# Antibody recognition of a Streptomyces STAS domain

The target was a STAS domain-containing protein from Streptomyces.

Target sequence: MSEDPEVLTTVTGEVRVVRVAGEFDFDTAERLVRAFDPREGGGATATVLDLSQVRFADSAFLHALLQARARHLEAGVPLVLAQPAACVVRLLEVTGTTGSFTLAGTVTAAVSAARGVSSDGPTEG

Starting antibody Fv, numbered sequentially along its heavy (H:) and light (L:) chains: VH: QVQLQESGPGLVKPSQTLSLTCSFSGFSLDIRDLAVGWIRQPSGKGLEWLAYIRRRDRTSYNPSLKSRLTISKDTSKNQVSLKITSVTAADTAVYFCARLVLIALDYWGQGTLVTVSS VL: DIQMTQSTSSLSASVGDRVTITCRASQRIDGFVAWYQQKPGKAVKLLIYYASQLQSGVPSRFSGSGSGTDYTLTISSLQQEDFATYFCQQQLGYTSTFGQGTKLEIK

This is the structural model for those sequences.
Amino acid sequence: MSEDPEVLTTVTGEVRVVRVAGEFDFDTAERLVRAFDPREGGGATATVLDLSQVRFADSAFLHALLQARARHLEAGVPLVLAQPAACVVRLLEVTGTTGSFTLAGTVTAAVSAARGVSSDGPTEG
Amino acid sequence: QVQLQESGPGLVKPSQTLSLTCSFSGFSLDIRDLAVGWIRQPSGKGLEWLAYIRRRDRTSYNPSLKSRLTISKDTSKNQVSLKITSVTAADTAVYFCARLVLIALDYWGQGTLVTVSS
Amino acid sequence: DIQMTQSTSSLSASVGDRVTITCRASQRIDGFVAWYQQKPGKAVKLLIYYASQLQSGVPSRFSGSGSGTDYTLTISSLQQEDFATYFCQQQLGYTSTFGQGTKLEIK
């Protein structure tokens, strides 16, 4: 039963980190859409999705990611995908959508990248 | 080489259970990204998806038919079975099995005709 | 549930014509559309997946496009072997719905 879907949200330095674990399919996709929504961020200025523990991802999973991307663009909130599991990488490659997302190799790097693309970064250029 | 072949009874009487078998080769349903599905086509009409099955016996059913459908597999024989209970003339169709690879049905069987008639 | 509508049930065309077949989803499906060709006596053939990706072995005269809810299959120069019925299909997760089909007939 280690493959049951889990979604955990934490906030680190005004960055919302959403960790997704387990197997996700069409029946569970609405949970992802809600969890990924930038309006669920409670004042966070960026979102990181930690996809390192995803065990299965289908087209409904990618659909949730694409909706999250669109909603984050509309809201002006940076979105970074951290450490995507092999099944997620394969889905992005098969569909040709890898370039639609900002990826980072670790959650720490993703948080740093998410802060660096914020409109209010320390250097305010 | 991926192949799928349907077998079925040809003729079934109303109110009985229709049983179909898909025998496949060239792949295994133990592989995470694969599924086998059933699709039917009444004469002169469009395609209607019925069910999918994938590894760990995970199943998905067309909601309009779900109460009458059961899909199962025997991984050791590379077979998938579909049962449809309480059949009527509306279940007369050509029945196809096909392989789903994440996002598309890339290989289809030739189909088997099932007629529901007294 | 997601409905797929092919509003044209049949279409007449001549060899050499450019043909476009359309499909509309009842909600946004983000390109999770496939197109299939069906001819009598032959297995159904996948042509296009993920809206625009050409399946291996399919002639380059076939192309797909679209986004959101509106998708098209185009045959750039119709050949005699292309007279068939064409279905769009949504594949979001492990559910599917098909359009009603568009029969392409010789003019």
């Amino acid at each position: 039963m280690s493959e049951d879907p889990e979604v955990l949200t934490t906030v680190t330095g005004e960055v919302r980190v959403v960790r997704v674990a387990g197997e996700f399919d069409f029946d569970t996709a609405e949970r992802l859409v809600r969890a990924f929504d930038p309006r669920e961020g409670g004042g966070a200025t960026a979102t990181v999705l930690d996809l390192s523990q995803v065990r299965f991802a289908d087209s409904a999973f990618l659909h949730a990611l694409l909706q999250a991307r669109a909603r984050h663009l509309e809201a002006g909130v940076p979105l970074v995908l951290a450490q995507p599991a092999a099944c997620v990488v394969r889905l992005l490659e098969v569909t040709g959508t890898t370039g639609s997302f900002t990826l980072a190799g670790t959650v720490t790097a993703a948080v740093s990248a998410a802060r660096g693309v914020s409109s209010d970064g320390p250097t305010e250029g | 080489q991926v192949q799928l072949q349907e077998s079925g009874p040809g003729l079934v009487k109303p109110s009985q259970t229709l049983s179909l078998t898909c025998s496949f080769s060239g792949f295994s349903l133990d592989i995470r990204d694969l599924a086998v599905g059933w699709i039917r086509q009444p004469s002169g009409k469009g395609l209607e998806w019925l069910a999918y099955i994938r590894r760990r016996d995970r199943t998905s059913y067309n909601p309009s038919l779900k109460s009458r459908l059961t899909i199962s597999k025997d991984t050791s024989k590379n077979q998938v079975s579909l049962k449809i209970t309480s059949v009527t003339a509306a279940d007369t169709a050509v029945y196809f099995c096909a392989r789903l690879v994440l996002i598309a049905l890339d290989y289809w069987g030739q189909g088997t005709l099932v007629t529901v008639s007294s | 549930d997601i409905q797929m509508t092919q509003s044209t049930s049949s279409l007449s065309a001549s060899v050499g014509d450019r043909v476009t077949i359309t499909c509309r989803a009842s909600q946004r499906i983000d390109g999770f559309v496939a197109w299939y060709q069906q001819k009598p006596g032959k297995a159904v053939k996948l042509l296009i997946y993920y809206a625009s990706q050409l399946q291996s072995g399919v002639p380059s005269r076939f192309s797909g496009s679209g986004s959101g809810t509106d998708y098209t299959l185009t045959i750039s120069s119709l050949q005699q072997e292309d007279f068939a019925t064409y279905f769009c299909q949504q594949q979001l997760g492990y559910t599917s719905t098909f359009g009603q089909g568009t029969k392409l007939e010789i003019k």

All structures and effects on binding were computed rather than measured, and reflect how a predictive model judged each interface.

## The heavy chain at target Glu3, Phe56 and Arg90

In the first step, the predicted consequence of H:Arg56Asn was preserved binding. In CDR-H2, the arginine had rested against target Glu3 and formed salt bridges with it and Glu23 (unprefixed residues belong to the target). The shorter, neutral asparagine found no lasting partner. H:Arg32 also lost its bridge to Glu3, while H:Ile103 gained contact with Thr95. These ion pairs appeared dispensable, perhaps because their attraction barely repaid the cost of taking charges out of water. The starting design remained the incumbent, the best design so far.

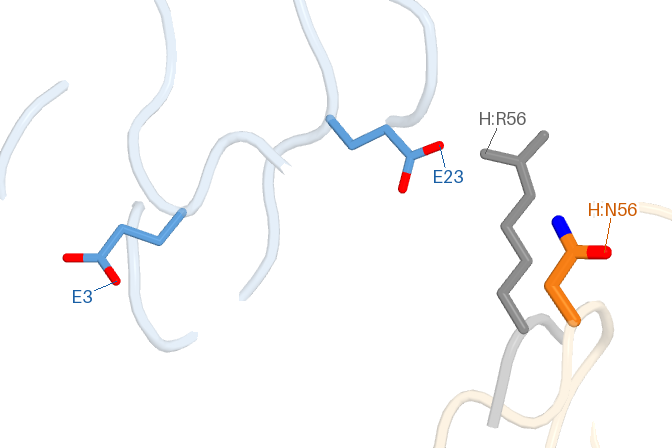
H:Arg56Asn beside target Glu3 and Glu23, with the old side chain in gray, the new one in orange and target residues in blue. Only one of the repeated predictions is pictured each time, with dashes for its possible hydrogen bonds; the text goes by what most predictions agree on, which may be fewer bonds.

The binder with H:Asp33Phe was predicted to underperform the incumbent by a wide margin. This CDR-H1 aspartate had formed a salt bridge with Arg90 on a target helix, and with phenylalanine the complex could not be modelled reliably. Lost charge, added bulk or both could have been responsible. Aspartate was retained.

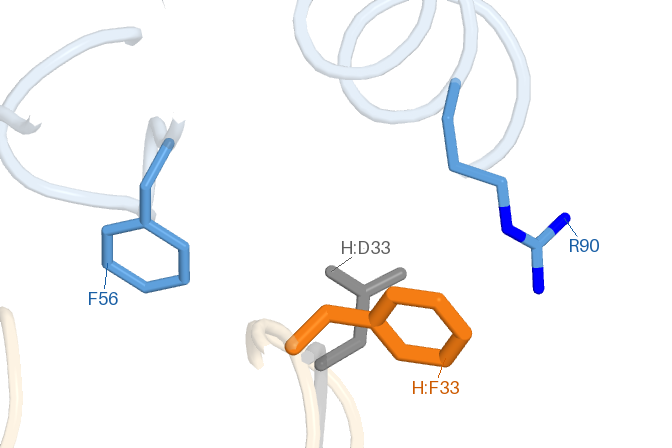
H:Asp33Phe with target Phe56 and Arg90.

The likely effect of H:Arg32Met was that modelled binding became neither stronger nor weaker. The CDR-H1 arginine had paired with Glu3, hydrogen-bonded to the backbone of Arg55, and lain against Arg55 and Phe56. Methionine kept only the Phe56 contact. Elsewhere, H:Arg55 lost its bridge to Glu3 and L:Phe32 reached Leu66. The polar network around Glu3 again seemed to contribute little, and the edit was not carried forward.

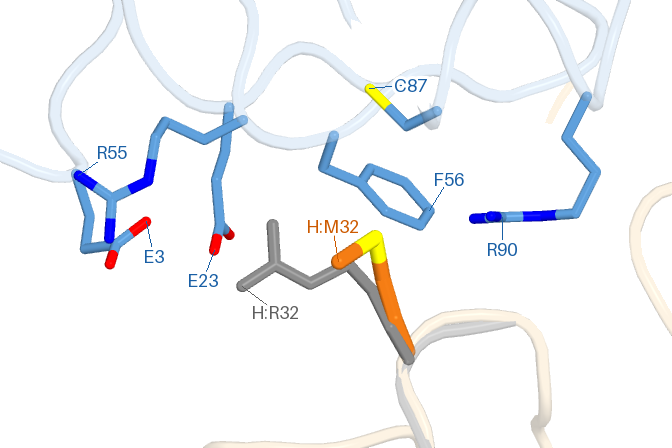
H:Arg32Met among target residues including Glu3, Arg55, Phe56 and Arg90.

## The light chain around target His63 and Asp27

After L:Asp30Lys, the modelled interface was plausibly far less stable. The CDR-L1 aspartate had sat against His63, a helical residue, and hydrogen-bonded to it. The lysine variant had no dependable placement on the target. A long, positive side chain was presumably a poor substitute for a short hydrogen-bond acceptor beside the imidazole ring, and the edit was dropped.

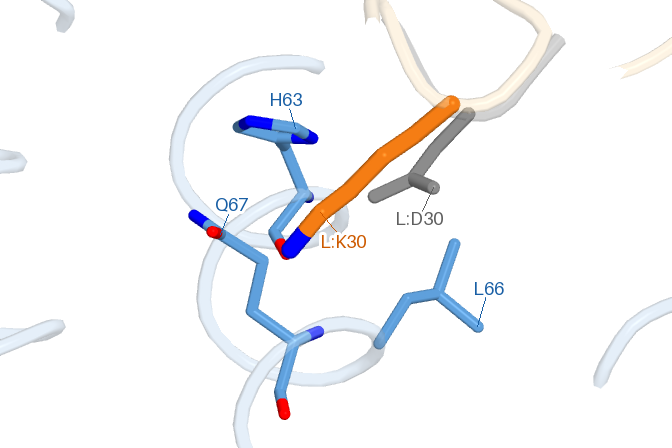
L:Asp30Lys laid onto the earlier design's pose, with target His63, Leu66 and Gln67.

Following L:Phe32Ser, the complex showed severely impaired predicted binding. The phenyl ring, also in CDR-L1, had covered Ser59, Leu62 and His63 across neighbouring helical turns. Serine left the arrangement of the complex uncertain, probably because so small and polar a group could not replace that broad nonpolar surface. Phenylalanine stayed.

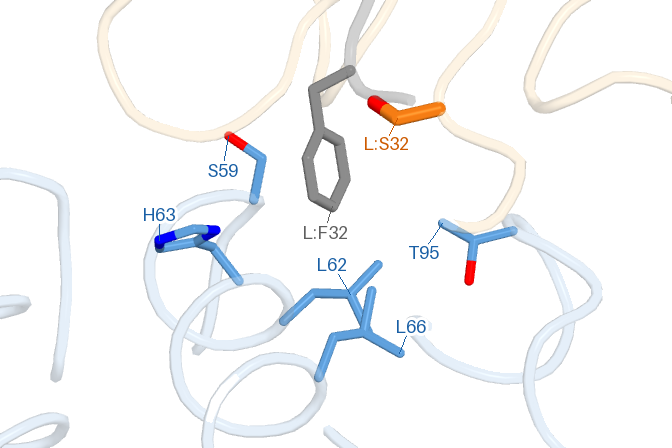
L:Phe32Ser with target Ser59, Leu62, His63, Leu66 and Thr95.

The computed consequence of L:Thr95Arg was strengthened binding. Threonine at this CDR-L3 position had made no persistent contact, whereas arginine lay against Phe26 and formed a salt bridge with Asp27. Its length and terminal charge apparently suited a site where an aromatic ring adjoined an acid.

The change also reached other loops. H:Leu102 gained contact with Val94 and L:Phe32 with Leu66, while H:Arg32 lost its bridge to Glu3, and H:Arg54 and H:Arg58 lost theirs to Asp25. An improvement despite those losses suggested that the placement of ion pairs mattered more than their abundance. This variant became the incumbent.

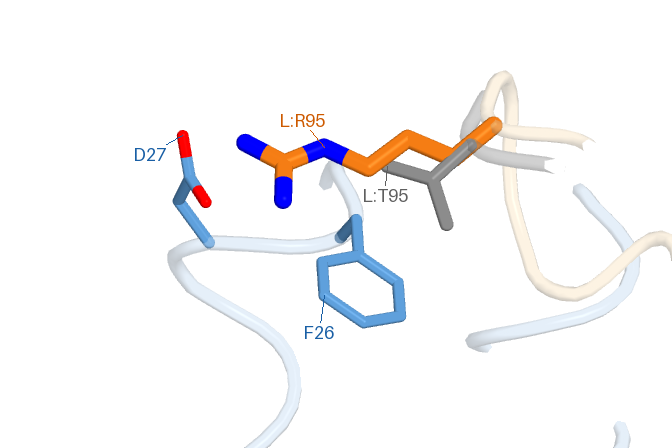
L:Thr95Arg with target Phe26 and Asp27.

The binder with L:Gly93Tyr fell far short of the new incumbent in predicted binding. The backbone of this CDR-L3 glycine had hydrogen-bonded to Ser59, and no trustworthy complex emerged with tyrosine. Glycine permits close approach and unusual backbone angles, either of which a bulky ring might have prevented. The edit was discarded.

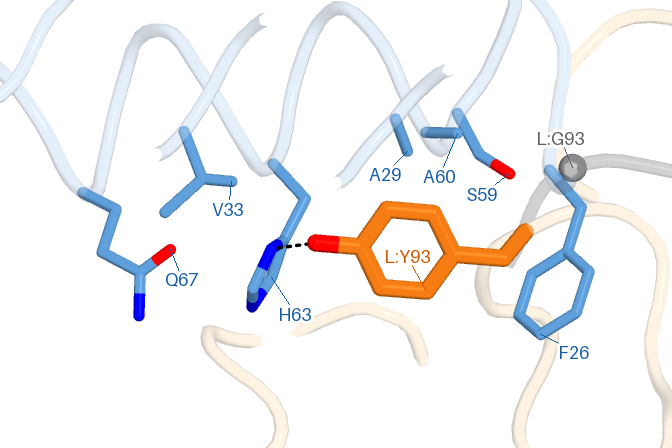
L:Gly93Tyr among target residues including Phe26, Ser59, Ala60 and His63.

The likely effect of L:Asp30Glu was weaker computed binding. Glutamate still touched His63 but lacked the hydrogen bond that aspartate had made. Because the charge was unchanged, the result pointed to geometry: the extra methylene probably carried the carboxylate out of position. The incumbent kept its aspartate.

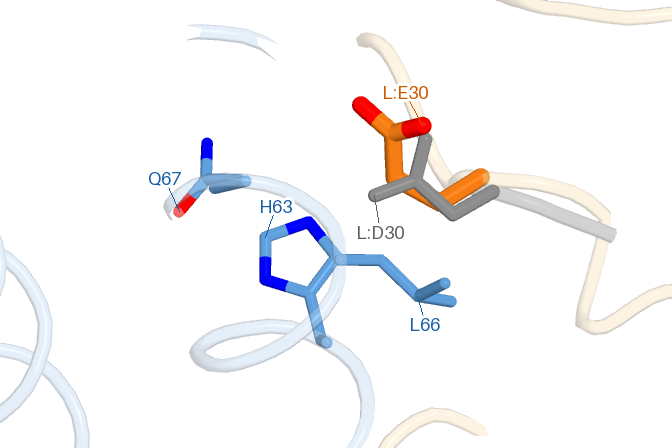
L:Asp30Glu with target His63, Leu66 and Gln67.

After L:Phe32Tyr, the predicted interface was plausibly much less stable. In the incumbent, the ring had nestled against Ser59, Leu62, His63 and Leu66, yet adding a hydroxyl left the binder without a well-defined position. The site may have offered neither room nor a hydrogen-bond partner for that group. Aromatic character alone seemed insufficient, and tyrosine was rejected.

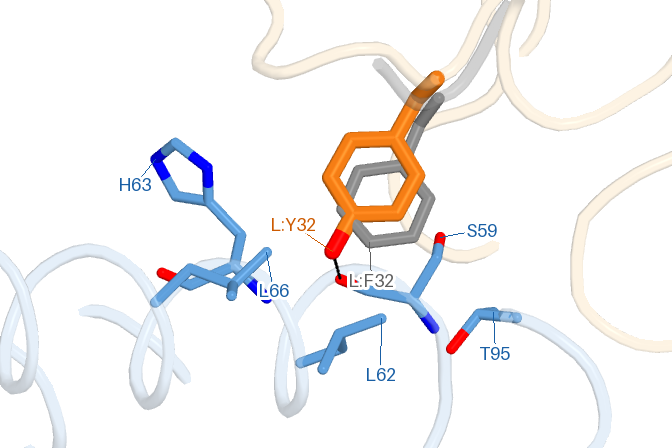
L:Phe32Tyr with target Ser59, Leu62, His63, Leu66 and Thr95.

## Charged and nonpolar contacts across both chains

Following H:Arg58Leu/L:Tyr50Phe, the complex showed impaired predicted binding. In CDR-H2, leucine gave up the arginine's salt bridge to Glu23 and made no regular contact of its own, while H:Arg56 lost its bridge to Glu3. In CDR-L2, phenylalanine kept the tyrosine's contacts with Thr95 and Thr97 and added Leu66. The lost ion pairs were the more obvious suspects, but this step alone could not separate the edits. Neither was kept.

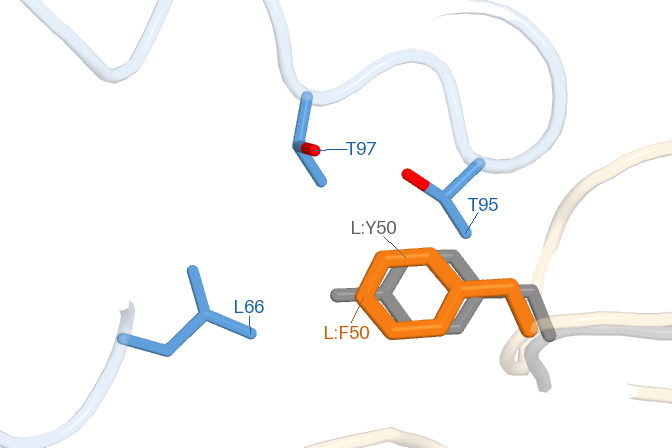
L:Tyr50Phe with target Leu66, Thr95 and Thr97.

The predicted consequence of H:Leu102Thr/L:Phe32Leu was greatly weakened binding. H:Leu102 in CDR-H3 had met the helical residues Leu91 and Val94, and L:Phe32 had covered its patch from Ser59 to Leu66. The variant could not be placed with any certainty. Both edits reduced nonpolar surface, which may have loosened the packing, although their individual shares were unknown. The incumbent stood.

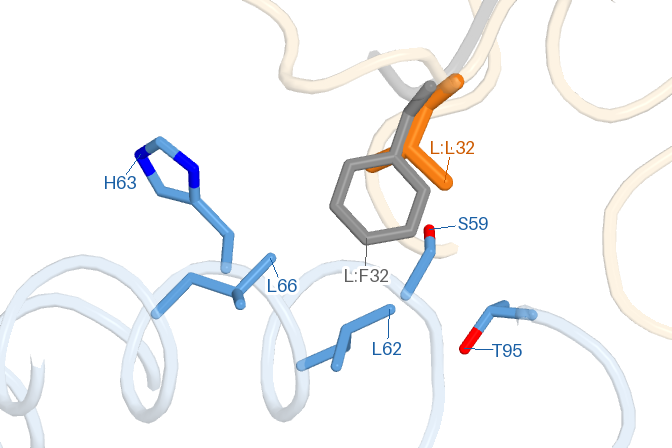
L:Phe32Leu with target Ser59, Leu62, His63, Leu66 and Thr95.

The binder with H:Arg32Ser/H:Asp33Glu roughly matched the incumbent in computed binding. H:Arg32 had by then been sitting near the like charge of Arg90, whereas serine merely grazed Phe56. Glutamate preserved the aspartate's salt bridge to Arg90 without its close packing, and H:Leu102 lost contact with Val94. Relief of repulsion might have offset the looser fit, or both edits might have been nearly neutral. The pair was not adopted.

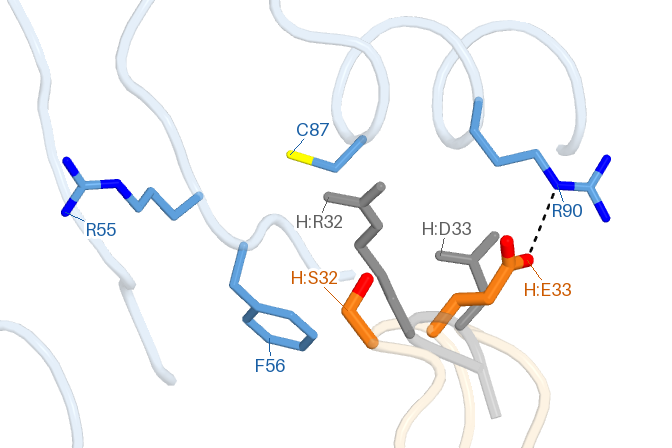
H:Arg32Ser/H:Asp33Glu with target Arg55, Phe56, Cys87 and Arg90.

The likely effect of L:Gln91His was that predicted binding weakened. Either residue at this CDR-L3 position hydrogen-bonded to Ser59 through its backbone, but with histidine the neighbouring L:Leu92 lost contact with Phe26. H:Arg32 also came up against the similarly charged Arg55, while H:Arg54 regained its bridge to Asp25. The cost seemed indirect, and these mixed changes did not identify a single cause. Glutamine was retained.

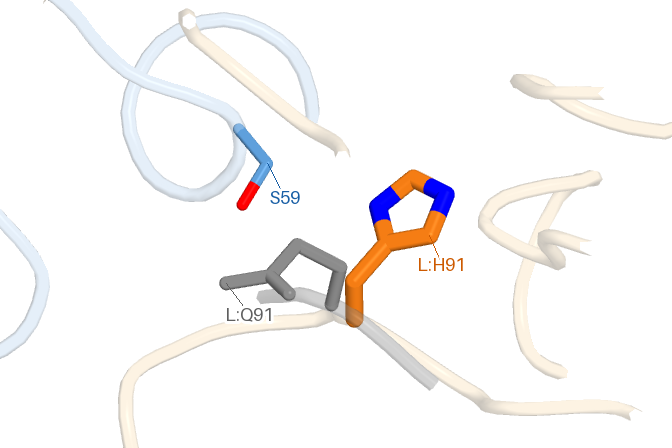
L:Gln91His with target Ser59.

After H:Arg58Leu alone, the modelled interface was plausibly less stable. Leucine only brushed Glu23, with which arginine had formed a salt bridge. H:Arg55 took over that pairing, but the bridges from H:Arg56 to Glu3 and from L:Arg95 to Asp27 disappeared, as did the contact between H:Leu102 and Val94. The edit was thus unfavorable even without L:Tyr50Phe, suggesting that H:Arg58 helped to align the wider interface. The arginine stayed.

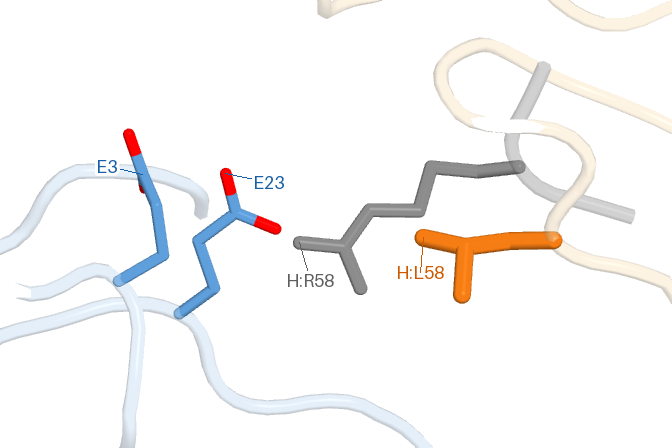
H:Arg58Leu with target Glu3 and Glu23.

Following H:Asp33Asn, the complex showed sharply impaired computed binding. Aspartate had both pressed against Arg90 and paired with its charge, and asparagine yielded no convincing bound structure. Since the two residues are almost the same size, charge was the probable requirement. That reading also fitted the large loss with phenylalanine and the tolerance of glutamate alongside H:Arg32Ser. The edit was set aside.

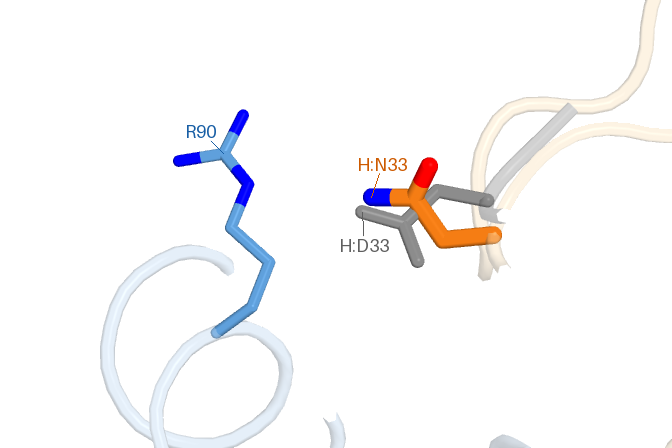
H:Asp33Asn with target Arg90.

## The light chain at target Thr95, Ala60 and Leu66

The predicted consequence of L:Gln53Lys/L:Leu92Val was strengthened binding. In CDR-L2, glutamine had scarcely reached Thr95, whereas lysine settled against it, with no salt bridge seen. In CDR-L3, leucine had contacted Phe26 and His63, and the shorter, beta-branched valine contacted Ala60 and His63. A closer fit at either site could have explained the gain, so neither edit could be credited alone. Both entered the incumbent, joining L:Thr95Arg.

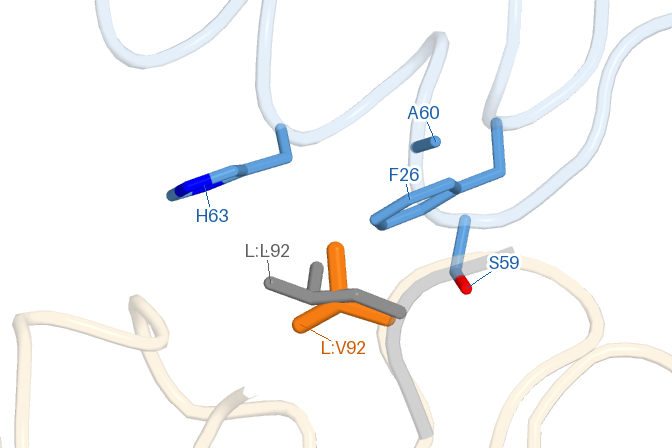
L:Leu92Val with target Phe26, Ser59, Ala60 and His63.

The binder with L:Asp30Ser was predicted to outbind that incumbent. Serine kept the aspartate's hydrogen bond and packing with His63 and also met Leu66. Together with the losses for lysine and glutamate, this implied that the position favored a short hydrogen-bonding side chain and needed no charge. A neutral hydroxyl was probably also easier than a carboxylate to bury beside leucine. The edit was kept.

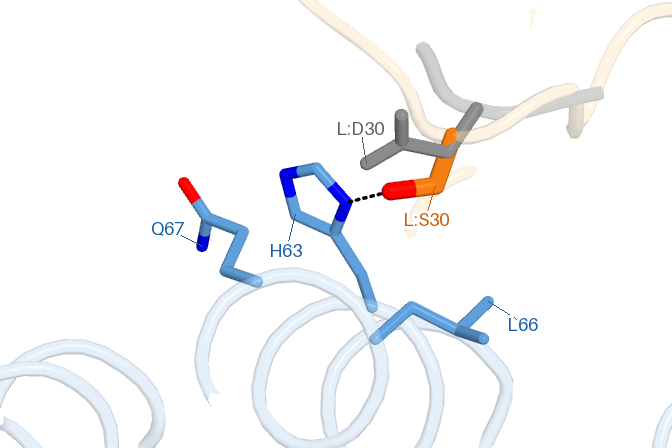
L:Asp30Ser with target His63, Leu66 and Gln67.

## The interface as a whole

The best design overall carried L:Asp30Ser/L:Gln53Lys/L:Leu92Val/L:Thr95Arg and an unchanged heavy chain. Its interface was modelled with confidence, and its predicted binding was far better than that of the start.

Final sequence: VH: QVQLQESGPGLVKPSQTLSLTCSFSGFSLDIRDLAVGWIRQPSGKGLEWLAYIRRRDRTSYNPSLKSRLTISKDTSKNQVSLKITSVTAADTAVYFCARLVLIALDYWGQGTLVTVSS VL: DIQMTQSTSSLSASVGDRVTITCRASQRISGFVAWYQQKPGKAVKLLIYYASKLQSGVPSRFSGSGSGTDYTLTISSLQQEDFATYFCQQQVGYRSTFGQGTKLEIK

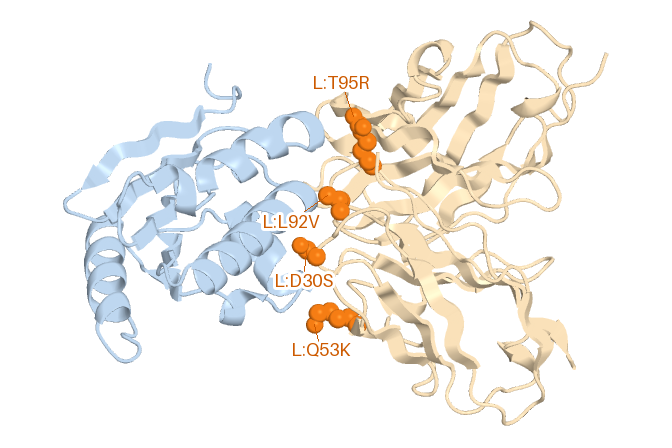
The whole final complex, with the target in pale blue, the binder in pale orange and the side chains that differ from the start as orange spheres.

On the light chain, the predictions favored a close fit to the target helix bearing Ser59, His63 and Leu66. That meant phenylalanine at L:32, a small hydrogen-bonding residue such as serine at L:30, and L:Gln91 and L:Gly93 presenting their backbones to Ser59. They also favored arginine at L:95 to reach Phe26 and Asp27, and L:Lys53 with L:Val92 as a pair.

On the heavy chain, they favored an acid at H:33 opposite Arg90 and arginine at H:58 opposite Glu23, while H:32 and H:56 tolerated the replacements tried. Further packing came from H:Leu102 and H:Ile103 around Val94, L:Tyr50 at Thr95 and Thr97, and H:Arg54 and L:Tyr94 at Phe56, although no step isolated their contributions.

The predictions argued against removing the charge at H:33 or H:58, lengthening L:30, placing histidine at L:91, adding bulk at L:93 or introducing a hydroxyl at L:32. At the sensitive positions, even a change as small as an added methylene or hydroxyl was computed to weaken binding.